Side-chain preferences of a minibinder against bleomycin resistance protein

The starting design is a minibinder of 82 residues, modelled with its β-strands lying across a helix and a neighbouring strand of its target, bleomycin resistance protein. All structures and changes in binding described here are computational predictions rather than experimental observations.

Target sequence: MLTGQHGGVSFNHSPALVPELLVTDIATSIEFWCGLCGFDIAYQRADEGFAYLTREHAHVMLEQAGIGRNWITAPLERPLGRGINFQITVTELDPILASLETANHALFMPPETKWYRVGDEETGVRQFLVTDPDGYLIRFQESLGRRRGSGPPRPTHPGRS

Starting design: MTREYRLRSGIRVRASLAPNLPVVAEHSNGLRVVMNQRQVIYLDKNGKILAVERVDVRSAEEQERYARIIAERAVELDRRAR

Predicted starting complex, target first:
Amino acid sequence: MLTGQHGGVSFNHSPALVPELLVTDIATSIEFWCGLCGFDIAYQRADEGFAYLTREHAHVMLEQAGIGRNWITAPLERPLGRGINFQITVTELDPILASLETANHALFMPPETKWYRVGDEETGVRQFLVTDPDGYLIRFQESLGRRRGSGPPRPTHPGRS
Amino acid sequence: MTREYRLRSGIRVRASLAPNLPVVAEHSNGLRVVMNQRQVIYLDKNGKILAVERVDVRSAEEQERYARIIAERAVELDRRAR
């Protein structure tokens, strides 16, 4: 697969699905996503209130409401993104957790460890949930790898490695 | 930890610094700067992105050194954008 390039940024294996989040104040969103959560701006169109963010393999677009063309299906009410969460796998949770704690940004759910059955093995994740400034729910998770299953299968919630 | 600076322009800056964490600086005139290990993002008082620049910050010592530099650069970028 050849790297794609957009706005001077090269993508390796561009994602087929990239969520675009309508936000009320893009500067506040950038402080959260980039400042606290360690995302980078891959490219931006400042006059349109738009930023394309990446962290590791995760891609998220931010678009500020009221500046450019917005595709809005109904009047917006906080919290935004109701009924959706974004599972974002990162190499290490602790830097993000430390940033959030230093900023006094409350978590939606504190860190937990879950092991899910995959055949005769288990796959482990460490995860926590946090909302962004507009209420978009994020599930950050860190892979703990696999181990041999030794107990009976347990029901699992959505949270796949 | 928090560092406070007075810039040449008289603008005051409060910057949050911690090892291996992003720097977030707030200027008294409303400018904001966010720096991680790979990028510094400059925002004007209205939240518009003034610039995104690459950095390679590998230590807490470099982070502290850059904090004042990026704070002064934010003021210069804001002036040029007007």
């Amino acid at each position: 697969m050849l790297t794609g390039q957009h706005g001077g940024v090269s993508f390796n294996h561009s994602p087929a699905l990239v969520p675009e989040l309508l936000v009320t104040d893009i500067a506040t969103s950038i402080e959260f996503w980039c400042g606290l959560c360690g995302f980078d701006i891959a490219y931006q169109r400042a006059d349109e209130g738009f930023a394309y963010l990446t962290r590791e393999h995760a891609h998220v677009m931010l678009e500020q409401a009221g500046i450019g063309r917005n595709w809005i299906t109904a009047p917006l009410e906080r919290p935004l993104g109701r009924g959706i969460n974004f599972q974002i796998t990162v190499t290490e949770l602790d830097p993000i957790l430390a940033s959030l704690e230093t900023a006094n940004h409350a978590l939606f759910m504190p860190p937990e460890t879950k092991w899910y059955r995959v055949g005769d093995e288990e796959t482990g994740v460490r995860q926590f949930l946090v909302t962004d400034p507009d209420g978009y729910l994020i599930r950050f998770q860190e892979s703990l790898g696999r181990r041999r299953g030794s107990g009976p299968p347990r029901p699992t919630h959505p949270g796949r490695s | 930890m928090t560092r406070e600076y007075r810039l040449r322009s008289g603008i005051r800056v409060r910057a949050s610094l911690a090892p291996n964490l992003p720097v977030v600086a707030e200027h008294s005139n409303g400018l904001r700067v966010v720096m991680n290990q790979r990028q510094v993002i400059y925002l004007d008082k209205n939240g518009k992105i003034l610039a995104v620049e690459r950095v390679d910050v590998r230590s807490a010592e470099e982070q502290e050194r850059y904090a004042r530099i990026i704070a002064e650069r934010a003021v210069e970028l804001d002036r040029r954008a007007r």

At the centre of the interface, binder I41 rests against target I30, C34 and I41. Around it, binder L43 meets target A27 and I30, binder I49 meets target I30 and Q44, and binder V52 covers target I41. Binder N36, R38 and Q39 gather around target D40, while binder E26, R32 and V34 lie near target E31. Further out, binder K48 pairs with target D47, binder P22 touches target G35, and binder L21 reaches a second target helix at P95, A98 and S99. Every mutation is in the binder, and each trial is compared with its parent, the best design up to that point.

(1) Q39→I is predicted to be very harmful. In the parent, this strand glutamine lies against target D40 and I41 and hydrogen bonds to the backbone of the latter. The variant cannot be placed reliably on the target, plausibly because isoleucine has no polar side-chain group to offer that backbone.

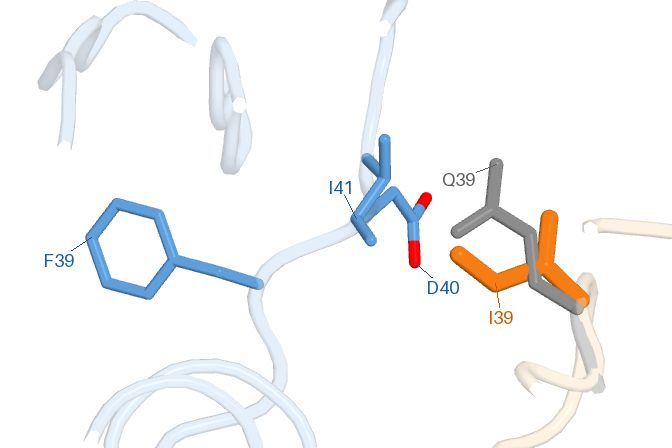
Q39→I overlaid on the parent's pose near target F39, D40 and I41, with the old side chain gray, the new one orange and target residues blue. In every panel, a dashed line is a polar contact in that particular model; only those that persist from model to model count as bonds in the text.

(2) L21→A is predicted to be harmless, leaving binding about the same. Leucine spans target P95, A98 and S99, whereas alanine reaches only S99, so the extra packing seems to contribute little. With no gain, the parent is kept.

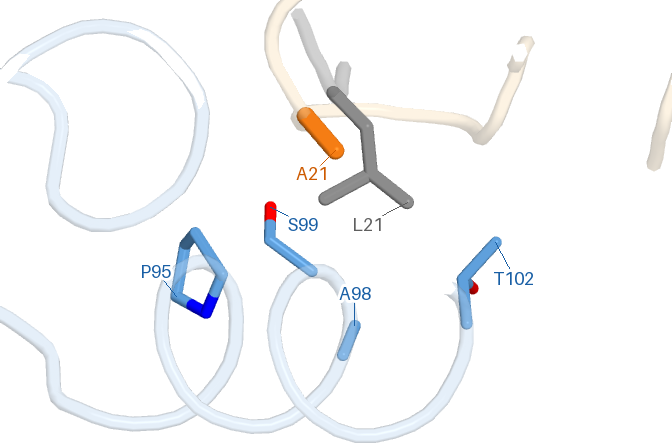
L21→A beside target P95, A98, S99 and T102.

(3) With R38→Y, the design is expected to be a much weaker binder. The loop arginine forms a salt bridge with target D40 and a hydrogen bond to the backbone of target G38. Tyrosine has neither its charge nor its flexible reach, which may explain why no dependable binding arrangement emerges.

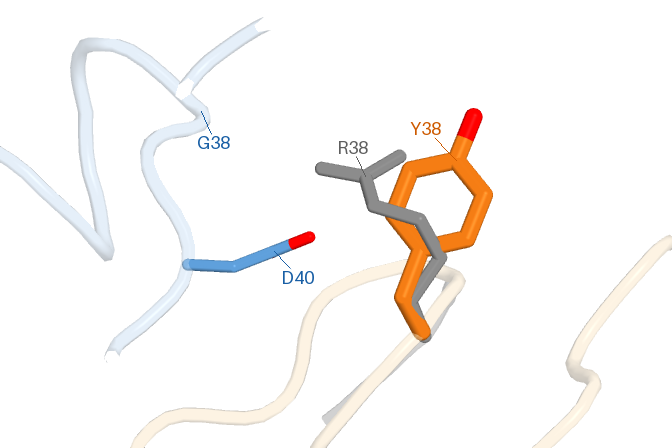
R38→Y overlaid on the parent's pose near target G38 and D40.

(4) Together, L21→I, Q39→G and L43→F are predicted to be very harmful. Glycine removes the side chain beside target D40 and I41, phenylalanine may crowd target A27 and I30, and isoleucine alters the shape facing the second target helix. The variant's placement is uncertain, and no single mutation can be blamed.

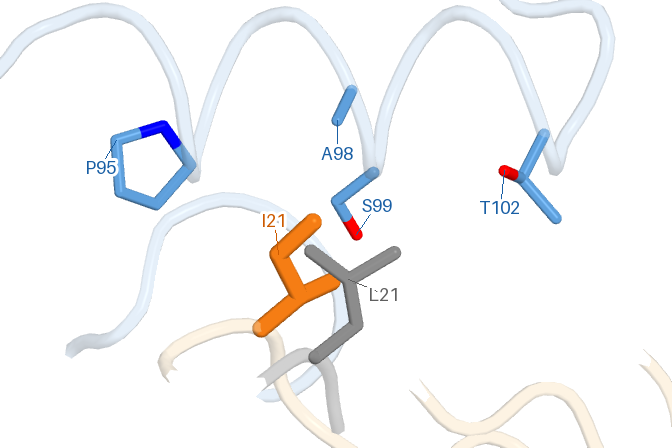
L21→I beside target P95, A98, S99 and T102.

(5) The variant carrying L21→Q, R32→D and L43→R is expected to be a far weaker binder. Its contacts are unresolved, but aspartate puts an acid in place of the salt-bridge partner of target E31, and both leucines give way to polar residues. Charge repulsion and poorer packing at target A27 and I30 could each contribute.

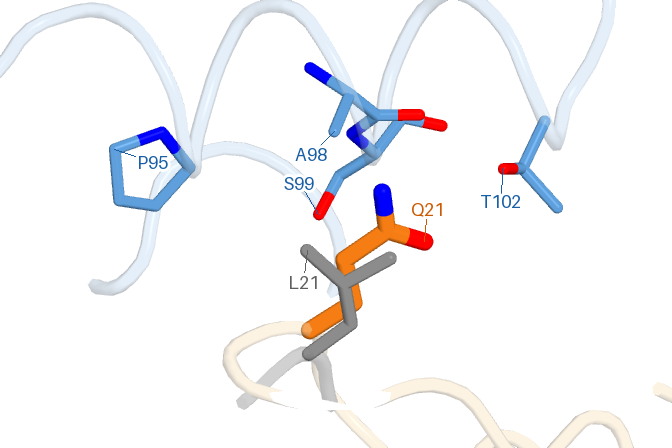
L21→Q overlaid on the parent's pose near target P95, A98, S99 and T102.

(6) Combining N36→D, R38→K and V52→R is predicted to do considerable harm. The asparagine that hydrogen bonds to target D40 becomes an acid, the arginine paired with that aspartate is shortened, and the valine covering target I41 gives way to a long, charged residue. The model yields no trustworthy complex in which to separate these effects.

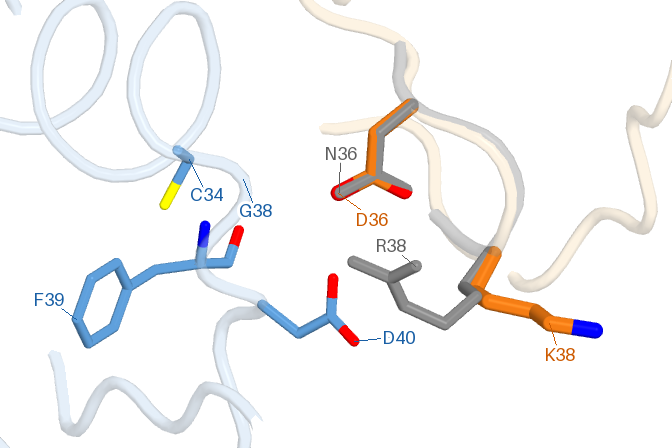
N36→D and R38→K overlaid on the parent's pose near target C34, G38, F39 and D40.

(7) V34→K is expected to give a much weaker binder. Valine sits against target E31, and although lysine could in principle pair with that acid, the variant finds no settled position. This strand site probably needs a compact, nonpolar residue to fit against the helix.

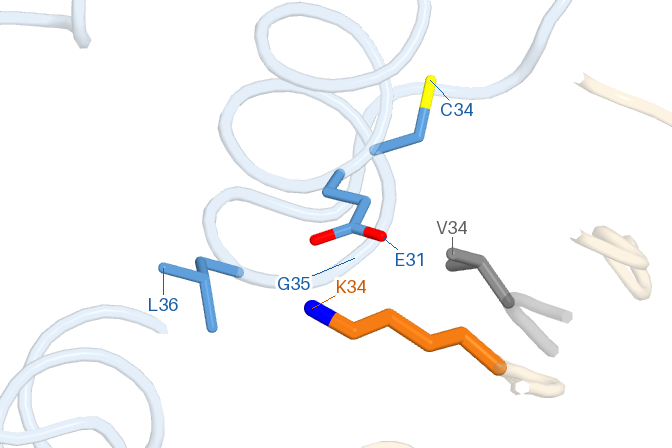
V34→K beside target E31, C34, G35 and L36.

(8) G47→L is predicted to be very harmful. The loop glycine only grazes target I26 and A27, and the variant has no reliable placement, so contacts do not explain the loss. The loop may depend on backbone angles that glycine adopts most easily.

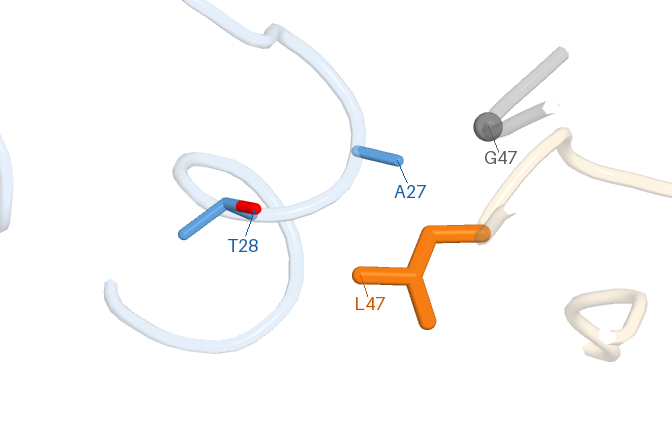
G47→L beside target A27 and T28.

(9) After I49→Y, the design is expected to be a far weaker binder. Isoleucine fits against target I30 and Q44, while the contacts of tyrosine cannot be assigned with confidence. Its rigid ring may be too large for the space.

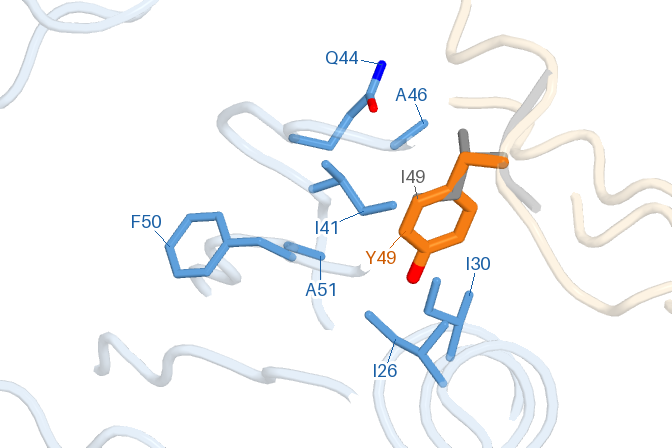
I49→Y overlaid on the parent's pose near target I30, I41 and Q44.

(10) Q39→I, K48→M and V52→S are jointly predicted to be very harmful. Methionine cannot keep the salt bridge with target D47, serine offers less nonpolar surface to target I41, and no clear binding mode remains. Since Q39→I is damaging alone in trial 1, the cost of the other mutations is unknown.

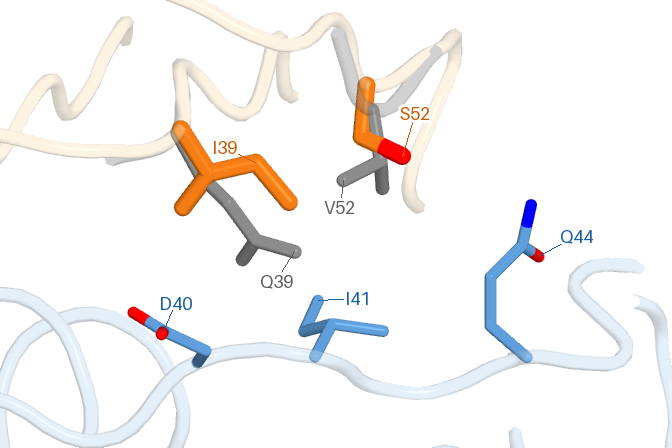
Q39→I and V52→S overlaid on the parent's pose near target D40, I41 and Q44.

(11) G47→I is expected to yield a much weaker binder. As with leucine, a bulky residue replaces the glycine skirting target I26 and A27, and the complex becomes uncertain. The agreement suggests a constraint of loop shape or space.

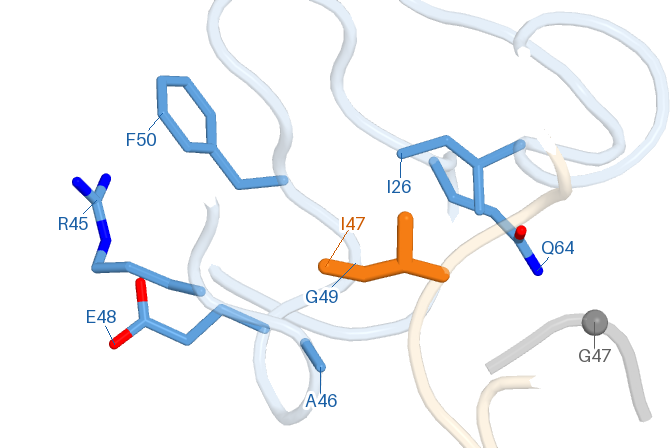
G47→I overlaid on the parent's pose near target I26, R45, A46 and F50.

(12) R38→K is predicted to be very harmful. Lysine keeps a positive charge for target D40, yet the variant cannot be positioned convincingly. Taken with trial 3, this suggests that arginine's broad guanidinium group is needed to engage both target D40 and the backbone of target G38.

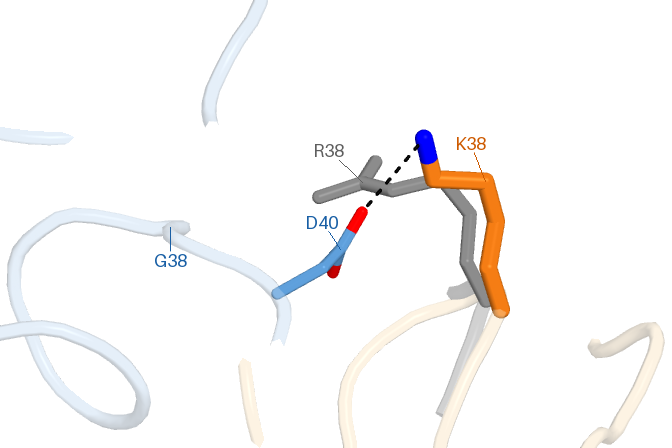
R38→K beside target G38 and D40.

(13) With R32→I, a far weaker binder is expected. Arginine lies along target E31 and forms a salt bridge with it. Isoleucine suits a strand but cannot balance that charge, a possible reason why the model settles on no arrangement.

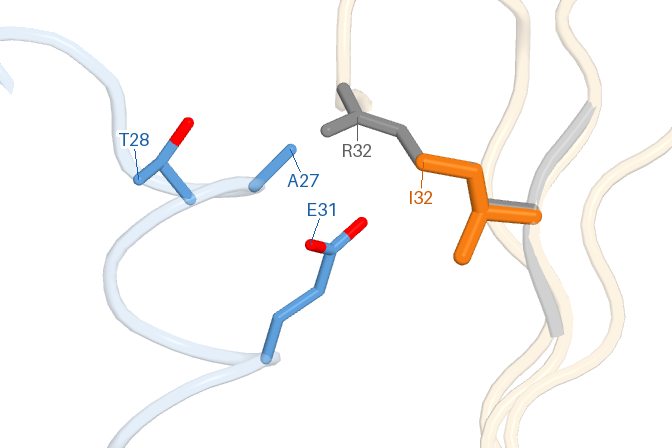
R32→I overlaid on the parent's pose near target A27, T28 and E31.

(14) With E26→H, a far stronger binder is expected. Glutamate holds a negative charge close to target E31, whereas histidine rests against that residue and hydrogen bonds to it. Exchanging repulsion for attraction is the likely source of the gain. Elsewhere, binder A18 now meets target S99 and T102, and binder N20 meets target P95, while binder L21 and P22 draw away from target A98 and G35, respectively. This variant becomes the parent.

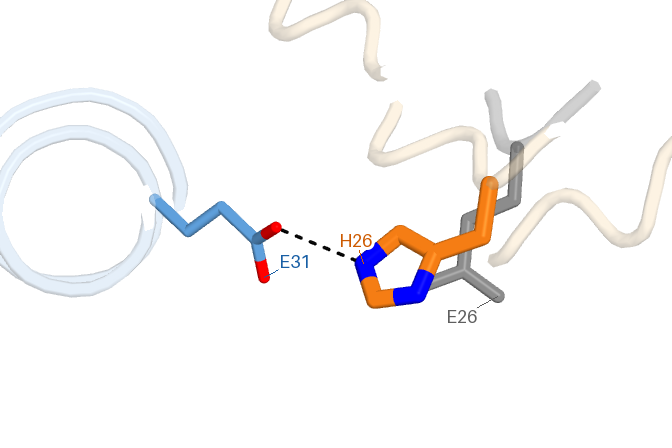
E26→H beside target E31.

(15) A18→D, H26→K and R38→K together are predicted to be very harmful. They put a charge where alanine meets target S99 and T102, replace the histidine bonded to target E31, and leave the binding geometry undefined. R38→K, damaging alone in trial 12, could suffice, so little can be inferred about the others.

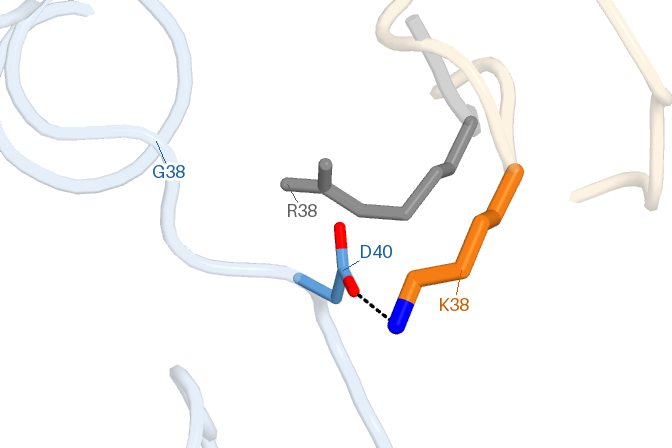
R38→K beside target G38 and D40.

(16) The combination of A18→T, G47→R and I49→L is expected to make a much weaker binder. Threonine loses alanine's hold on target S99 and T102, arginine gains a salt bridge with target D25, and leucine keeps target Q44 but trades target I30 for I41. Binder L21 and P22 regain packing, but binder N20 leaves target P95, binder V34 leaves target E31, and binder N36 loses a hydrogen bond to the backbone of target F39. The new salt bridge apparently cannot offset these scattered losses, which cannot be traced to one mutation.

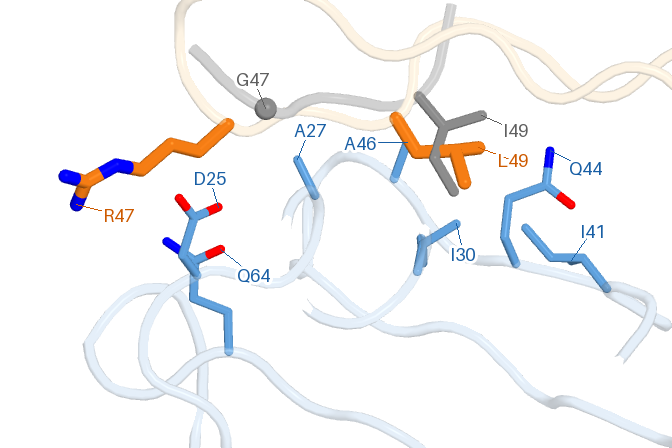
I49→L and G47→R near target D25, I30, I41 and Q44.

(17) A18→Y is predicted to be helpful. Tyrosine retains alanine's contacts with target S99 and T102 and extends to target L36 and A103, suggesting that the ring fills space between the two helices. Binder P19 also gains contact with target T102, and binder V34 with target I30. The mutation joins E26→H in the parent.

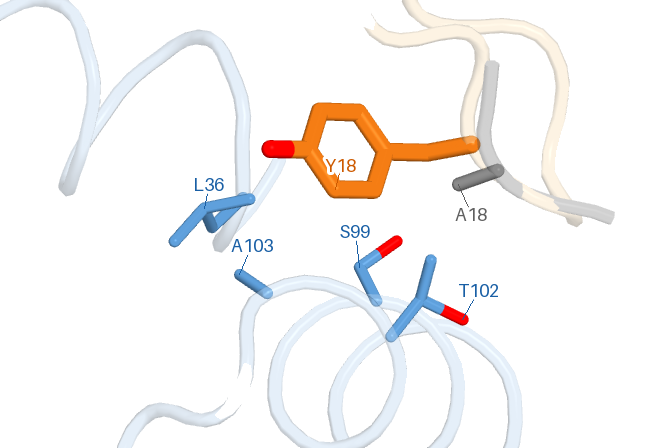
A18→Y beside target L36, S99, T102 and A103.

(18) Adding R6→T, P22→A and V24→I is expected to give a stronger binder. Alanine settles against target G35, which proline only brushes, and isoleucine adds target L36 to valine's contact with target E31. Binder position 6 has no persistent target contact before or after. Binder N20 gains hydrogen bonds to the backbone of target G35 and L36, and binder P19 reaches target S99. A closer fit around the end of the helix may explain the gain, although no mutation is tested separately. All three are kept.

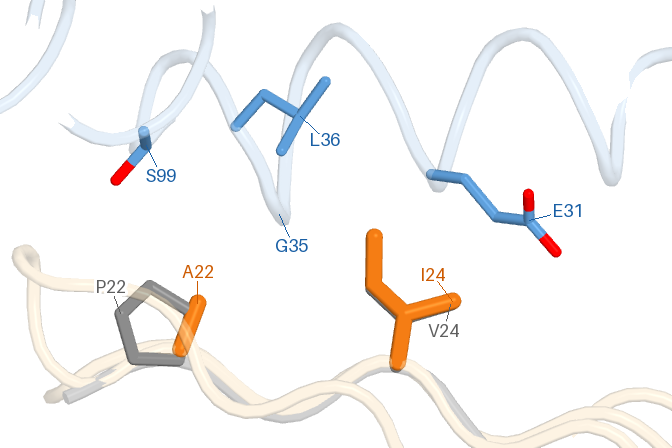
V24→I and P22→A near target E31, G35, L36 and S99.

The best design of the series carries R6→T, A18→Y, P22→A, V24→I and E26→H, and is expected to be a much stronger binder than the starting design.

Final design: MTREYTLRSGIRVRASLYPNLAVIAHHSNGLRVVMNQRQVIYLDKNGKILAVERVDVRSAEEQERYARIIAERAVELDRRAR

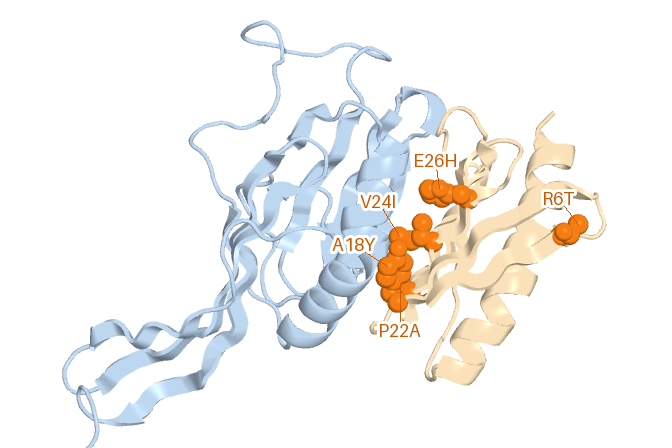
The whole final complex, with the target pale blue, the binder pale orange and side chains that differ from the start as orange spheres.

The predictions favor a binder that covers the nonpolar patch at target I30, C34 and I41 and supplies well-shaped polar partners to the acids on either side. Aliphatic side chains at binder V34, I41, L43, I49 and V52 cover the patch and its rim. Near target D40, the favored residues are binder R38 and Q39, accompanied by N36, all of which also hydrogen bond to the target backbone. Near target E31, they are a hydrogen-bonding histidine at binder position 26 and a positively charged arginine at 32. Toward target L36 and the second helix, the predictions favor tyrosine at binder position 18 and, on the evidence of a combined change, alanine at 22 with isoleucine at 24. Binder position 21 tolerates a smaller side chain.

The predictions argue against an acid facing target E31, and against replacing binder R38, even with lysine. They also disfavor isoleucine at binder positions 32 and 39, lysine at 34, tyrosine at 49 and bulky residues in place of G47. Added size is favored where there appears to be room for it, between the target helices, and a complementary charge seems to help only when the side chain also fits.